# Minibinder variants against a DUF7344 protein

The target is a DUF7344 domain-containing protein from Haloarculaceae.

Target sequence: MDGERGRREIERVLADRRRRYLLYCLHLHSTPQPLPDIADQVTVWETSDPATERLDERLEIYLSLYHDHLPELVEAGVVTYRQTEDDVDWDGRVTPERLDSRLERRLCEELDALLDAETCTFDCDDGGDIEP

Starting binder sequence: SDEKIIERVGEFLEDFENRSKKFGMSPEELREILENVLKSVANFFGKDSKVYKEIKKKVEEIL

Folding the sequences together gives this model.
Amino acid sequence: MDGERGRREIERVLADRRRRYLLYCLHLHSTPQPLPDIADQVTVWETSDPATERLDERLEIYLSLYHDHLPELVEAGVVTYRQTEDDVDWDGRVTPERLDSRLERRLCEELDALLDAETCTFDCDDGGDIEP
Amino acid sequence: SDEKIIERVGEFLEDFENRSKKFGMSPEELREILENVLKSVANFFGKDSKVYKEIKKKVEEIL
């Protein structure tokens, strides 16, 4: 019973695309991740353009993440946010078991699609070493 | 905090201003983007907020 309620809460929080994209940044990169860097990556995923070409959208995305999305993710116990550093990390209480496996698979499939659209050769579950 | 947000948005504006000078952005394009910035700040913080008032001041210094 209680596990189902916690699972529903996570599903509701992750219904928002930008919240999912934020978590993908934490998955793909060393944490903590600076919020501006997260905003840059989200801009690329939403617009298919480099963040430097979409400055007003980058700012809107940064403000949206700060004002609308981080409070929800922090309240749900998924991430922590450090005001002084302006960075995001996984909450230390988060475990993979909070995500049911169907949801995890759907997130992984979405991430794979995002990475394919960037024409990158990253594997979703494994880090690929691609040397220049 | 409001102060960190004001700082970050200010840094975004400086980066944008430097880029606009480097690439020769038209005055009309500059105005449009900065007005969109103010709309975004107003949307999230309200026009009566400290954040909006400080960012508006910074935008006016650029224009």

Every structure here, and every gain, loss or tie in binding, is computed rather than measured.

## Positions on the binder's two helices

Is predicted binding impaired by Arg19Glu in helix 1, with the starting design as the reference?

Result: Yes, it is impaired, and the edit is dropped. Neither design can be placed reliably on the target, so no contact explains the loss.

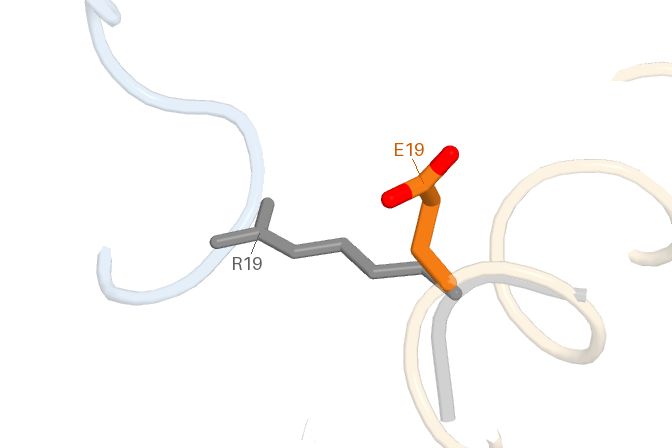
Arg19Glu, with the old binder overlaid on the new pose, shows the old side chain in gray and the new in orange, with no target residue (blue in close-ups) near enough to draw. These views use one predicted model apiece and draw its polar contacts as dashes; the discussion ignores those that don't recur across predictions.

Does Phe44Tyr in helix 2 tighten or loosen the modelled complex?

Result: It loosens it, and the reference stands. Tyrosine adds a hydroxyl to the ring, but both binding geometries are too uncertain to show why that hurts.

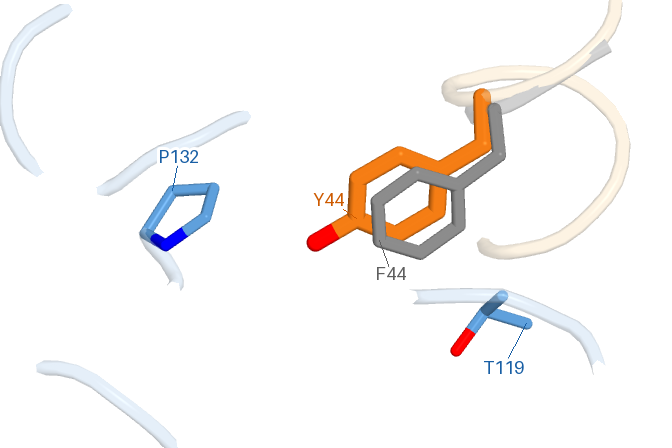
Phe44Tyr is shown with target Thr119 and Pro132, the old binder overlaid on the new pose.

How does Lys4Phe in helix 1 stack up against the reference on predicted binding?

Result: Far ahead, and this variant becomes the reference. The previously uncertain complex now has a defined arrangement, with Phe4 against target Tyr66, Gln83 and Asp86. An aromatic ring probably offers this patch a broader, firmer packing surface than flexible lysine does.

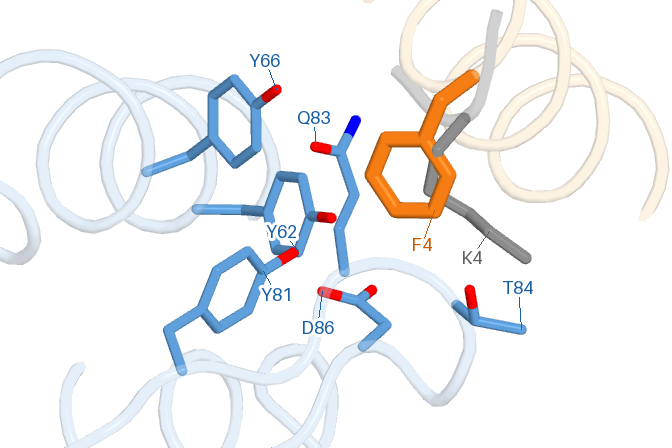
Lys4Phe is shown with target Tyr62, Tyr66, Tyr81, Gln83, Thr84 and Asp86.

## Helix 2 at positions 37 and 44

Does Val37Asn compromise predicted binding?

Result: Yes, severely, so valine stays. Binder Val37 touches target Leu55, Asp56 and Leu59, whereas asparagine reaches only Leu59. A polar amide is probably a poor match for these leucines, which cannot replace its hydrogen bonds to water.

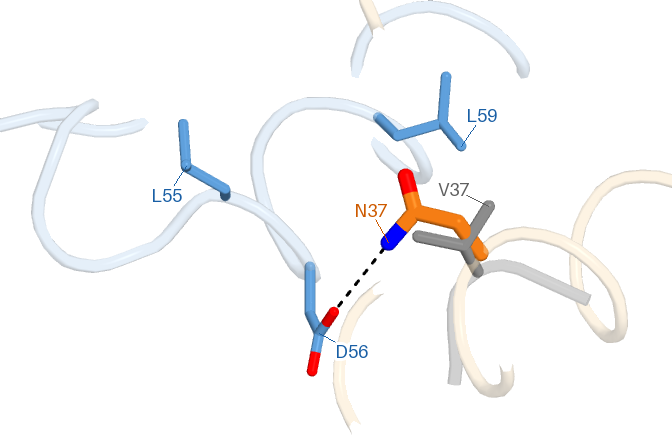
Val37Asn is shown with target Leu55, Asp56 and Leu59.

Is Phe44Lys predicted to be affinity-enhancing, affinity-reducing or neutral?

Result: Strongly affinity-reducing, and the edit is dropped. Binder Phe44 rests against target Leu63, Ser64, His67 and Asp68, and its backbone hydrogen-bonds to His67. With lysine, the binder has no dependable placement, suggesting that the ring helps anchor it.

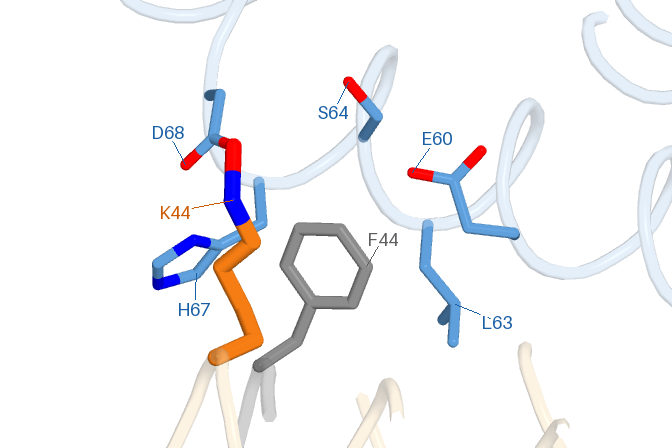
Phe44Lys is shown with target Glu60, Leu63, Ser64, His67 and Asp68.

## Helix 1 at positions 12 and 23

Is modelled binding impaired by Phe12Thr and Phe23Lys together?

Result: Not at all; it is enhanced, and both edits enter the reference. Binder Phe12 contacts target Pro36, Leu55, Arg58, Leu59 and Tyr62, while the smaller threonine meets only Leu55. Position 23 makes no lasting target contact in either form.

Threonine may relieve crowding, or lysine may suit an exposed site, but neither edit is tested alone, so the credit belongs to the pair. A residue with more contacts does not necessarily make a better design.

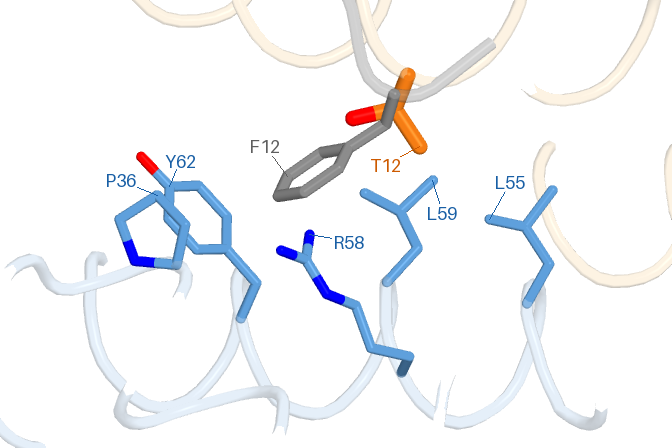
Phe12Thr is shown with target Pro36, Leu55, Arg58, Leu59 and Tyr62.

## Helix 2 at positions 33, 43 and 44

In the model, does Ile33Tyr tighten or loosen the complex?

Result: It loosens it, so isoleucine stays. Both side chains touch target Asp56, but in the variant, binder Thr12 loses target Leu55 and binder Val37 loses Asp56. The bulkier ring may nudge the helices out of their fit.

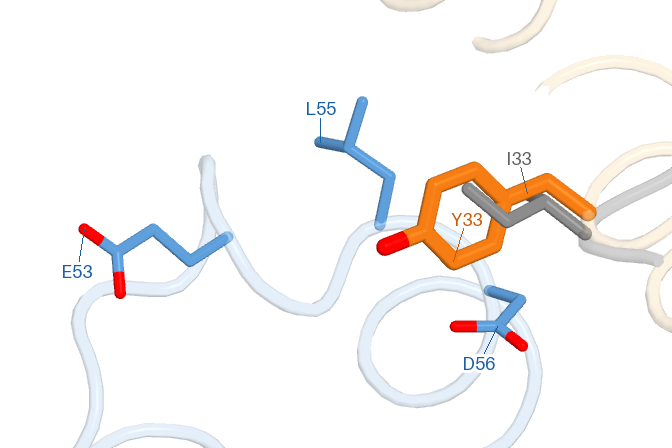
Ile33Tyr is shown with target Glu53, Leu55 and Asp56.

How does Asn43Lys compare with the reference on computed binding?

Result: Roughly level, and it is not carried forward. Binder Asn43 has no consistent partner, whereas lysine forms a salt bridge with target Glu60. The attraction may be offset by the cost of shedding water and restraining a long side chain.

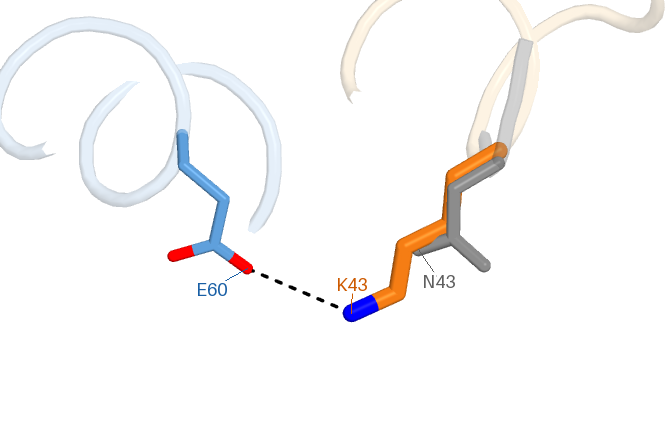
Asn43Lys is shown with target Glu60.

Does Phe44Lys compromise predicted binding now that the reference carries Thr12 and Lys23?

Result: Yes, severely again, and it is dropped. The reference has the same ring packing and backbone hydrogen bond at Phe44 as before, while the variant cannot be positioned with confidence. A flexible, charged chain seems a poor substitute in either background.

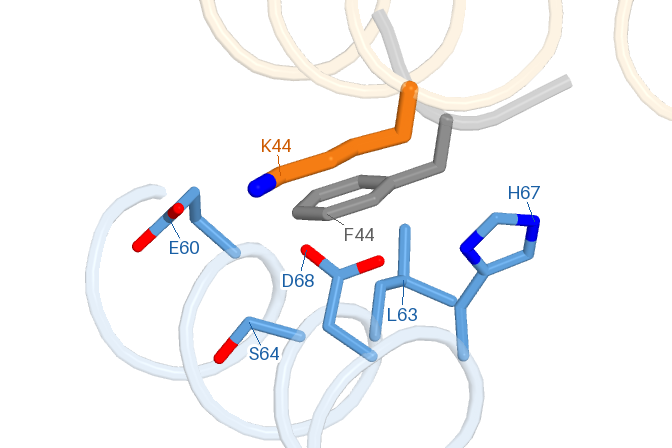
Phe44Lys, overlaid on the earlier design's pose, is shown with target Glu60, Leu63, Ser64, His67 and Asp68.

Would you class Phe44Ser as affinity-enhancing, affinity-reducing or neutral in the model?

Result: Strongly affinity-reducing, so phenylalanine stays. Serine keeps the backbone hydrogen bond to target His67 but gives up the packing against Leu63, Ser64, His67 and Asp68. This points to the large side chain as the main contribution of the position.

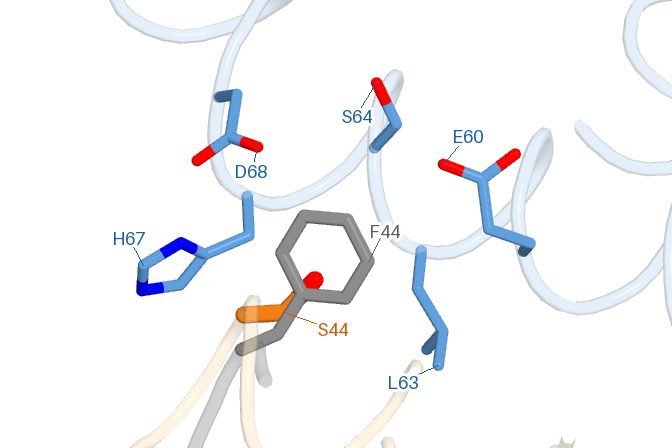
Phe44Ser is shown with target Glu60, Leu63, Ser64, His67 and Asp68.

## Across the helices at positions 8 and 40

Is predicted binding impaired by Arg8Lys in helix 1 combined with Ser40Met in helix 2?

Result: Yes, greatly, and neither edit is kept. Lysine preserves the salt bridge that binder Arg8 makes with target Asp86 and adds contact with Tyr62. Binder Ser40 touches only target Glu60, while methionine also reaches Leu59 and Leu63.

Other contacts shift too. Binder Thr12 moves from target Leu55 to Leu59, and binder Phe16 and Arg19 pick up target Asp56 and Leu55, respectively. Meanwhile, Asp56 loses its packing with binder Ile33 and its hydrogen bond with binder Asn36. Those losses may outweigh the gains, but the blame cannot be assigned to one edit.

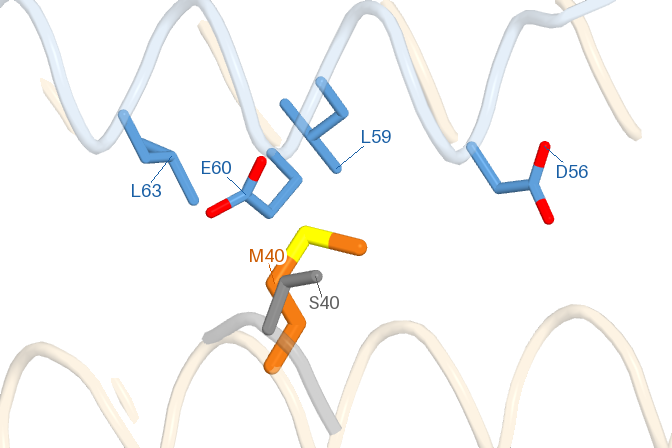
Ser40Met is shown with target Asp56, Leu59, Glu60 and Leu63.

## Along the face of helix 1

Does Ile5Leu tighten or loosen the modelled complex?

Result: Neither to any clear degree, so the reference stands. Leucine keeps isoleucine's contacts with target Leu63 and Tyr66 and adds Tyr62. Binder Arg8 also gains Tyr62, and binder Thr12 trades target Leu55 for Leu59. The site appears to accept either of these similarly sized hydrophobic residues.

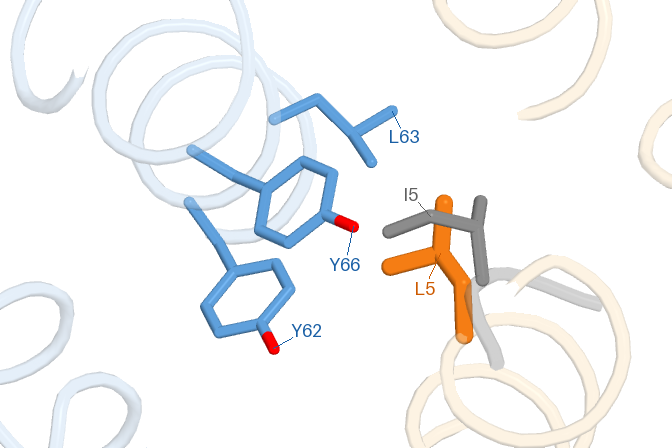
Ile5Leu is shown with target Tyr62, Leu63 and Tyr66.

How does Phe16Ile stack up against the reference on predicted binding?

Result: Ahead of it, and this variant becomes the reference. Both side chains lie against target Leu55, so the changes in contact are elsewhere. Binder Arg8 gains target Tyr62, binder Arg19 gains target Glu53, and binder Thr12 switches from target Leu55 to Leu59.

A smaller hydrophobic residue may let the helix settle better. However, the same shifts at Arg8 and Thr12 accompany the neutral Ile5Leu, so they alone do not explain the gain.

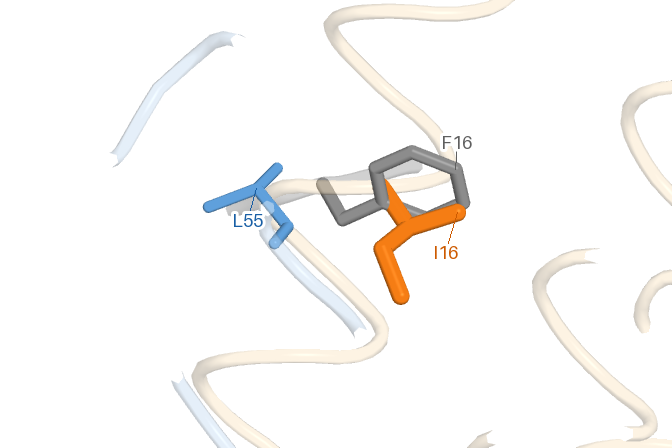
Phe16Ile is shown with target Leu55.

Does Arg19Lys compromise computed binding?

Result: No, it is about the same, and arginine is retained. Binder Arg19 hydrogen-bonds to the backbone of target Thr52 and leans on Thr52 and Glu53. Lysine keeps that bond and exchanges the packing for a salt bridge with Glu53, apparently an even trade.

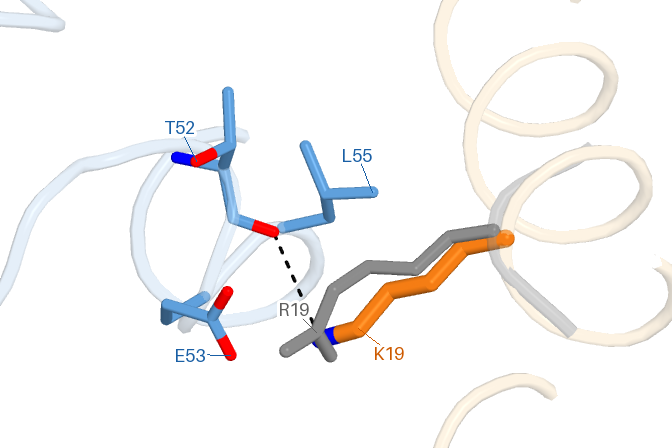
Arg19Lys is shown with target Thr52, Glu53 and Leu55.

Is Arg19Gln expected to be affinity-enhancing, affinity-reducing or neutral?

Result: Neutral, leaving the reference unchanged. Glutamine holds the hydrogen bond to the target's Thr52 backbone without arginine's packing or charge, which suggests that neither matters much here.

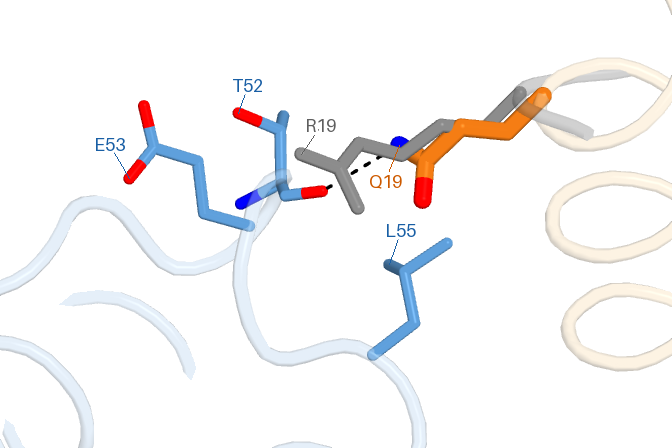
Arg19Gln is shown with target Thr52, Glu53 and Leu55.

Is predicted binding impaired by Arg19Glu in the current reference?

Result: No, it is preserved, though the edit is not adopted. Glutamate loses the contacts with target Thr52 and Glu53 and touches Leu55 instead, so even the hydrogen bond seems dispensable. The same edit hurts the starting design, whose placement is uncertain, so tolerance here appears to depend on the rest of the binder.

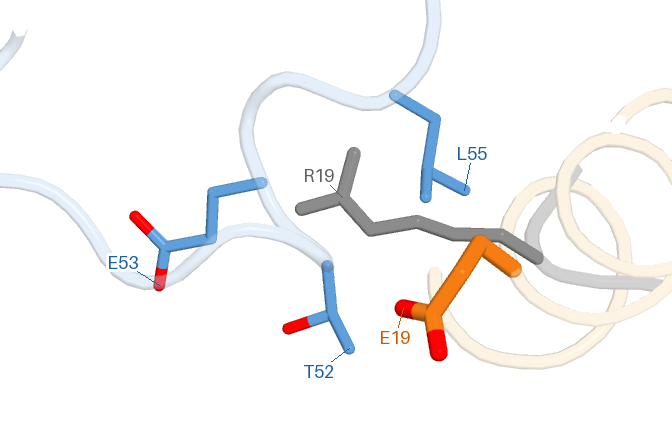
Arg19Glu is shown with target Thr52, Glu53 and Leu55.

## The interface as a whole

The best design carries Lys4Phe, Phe12Thr, Phe16Ile and Phe23Lys. It is predicted to bind far better than the start, with a confidently modelled interface.

Final binder sequence: SDEFIIERVGETLEDIENRSKKKGMSPEELREILENVLKSVANFFGKDSKVYKEIKKKVEEIL

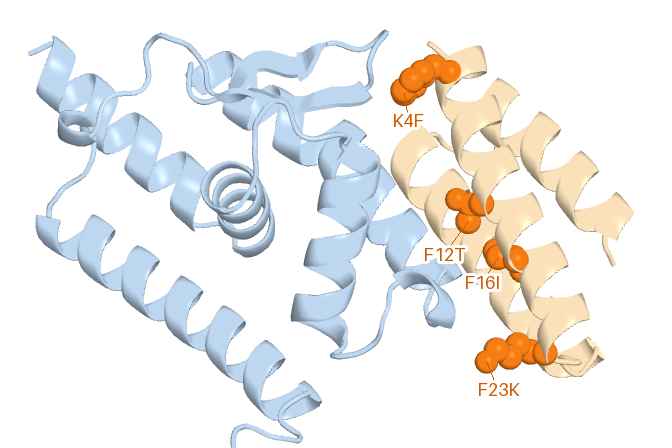
The final complex shows the target in pale blue and the binder in pale orange, with side chains that differ from the start as orange spheres.

The predictions favor a phenylalanine anchor on each binder helix: Phe4 against target Tyr66, Gln83 and Asp86, and Phe44 against target Leu63, Ser64, His67 and Asp68. They also favor compact hydrophobic residues along the target's leucines, with binder Ile16 at Leu55, Val37 at Leu59, and isoleucine or leucine in position 5 at Leu63. Binder Thr12 and Lys23 are favored as a pair.

The preferred model also has a salt bridge from binder Arg8 to target Asp86 and a hydrogen bond from binder Asn36 to target Asp56, though neither is tested in isolation. In this setting, binder position 19 accepts positive, neutral or negative polar residues, and new salt bridges from positions 19 or 43 bring no clear benefit.

The predictions argue against lysine or serine at binder position 44, asparagine at 37, tyrosine at 33, and Lys8 combined with Met40. Tyrosine at 44 is also disfavored, although that evidence comes only from the uncertain starting complex.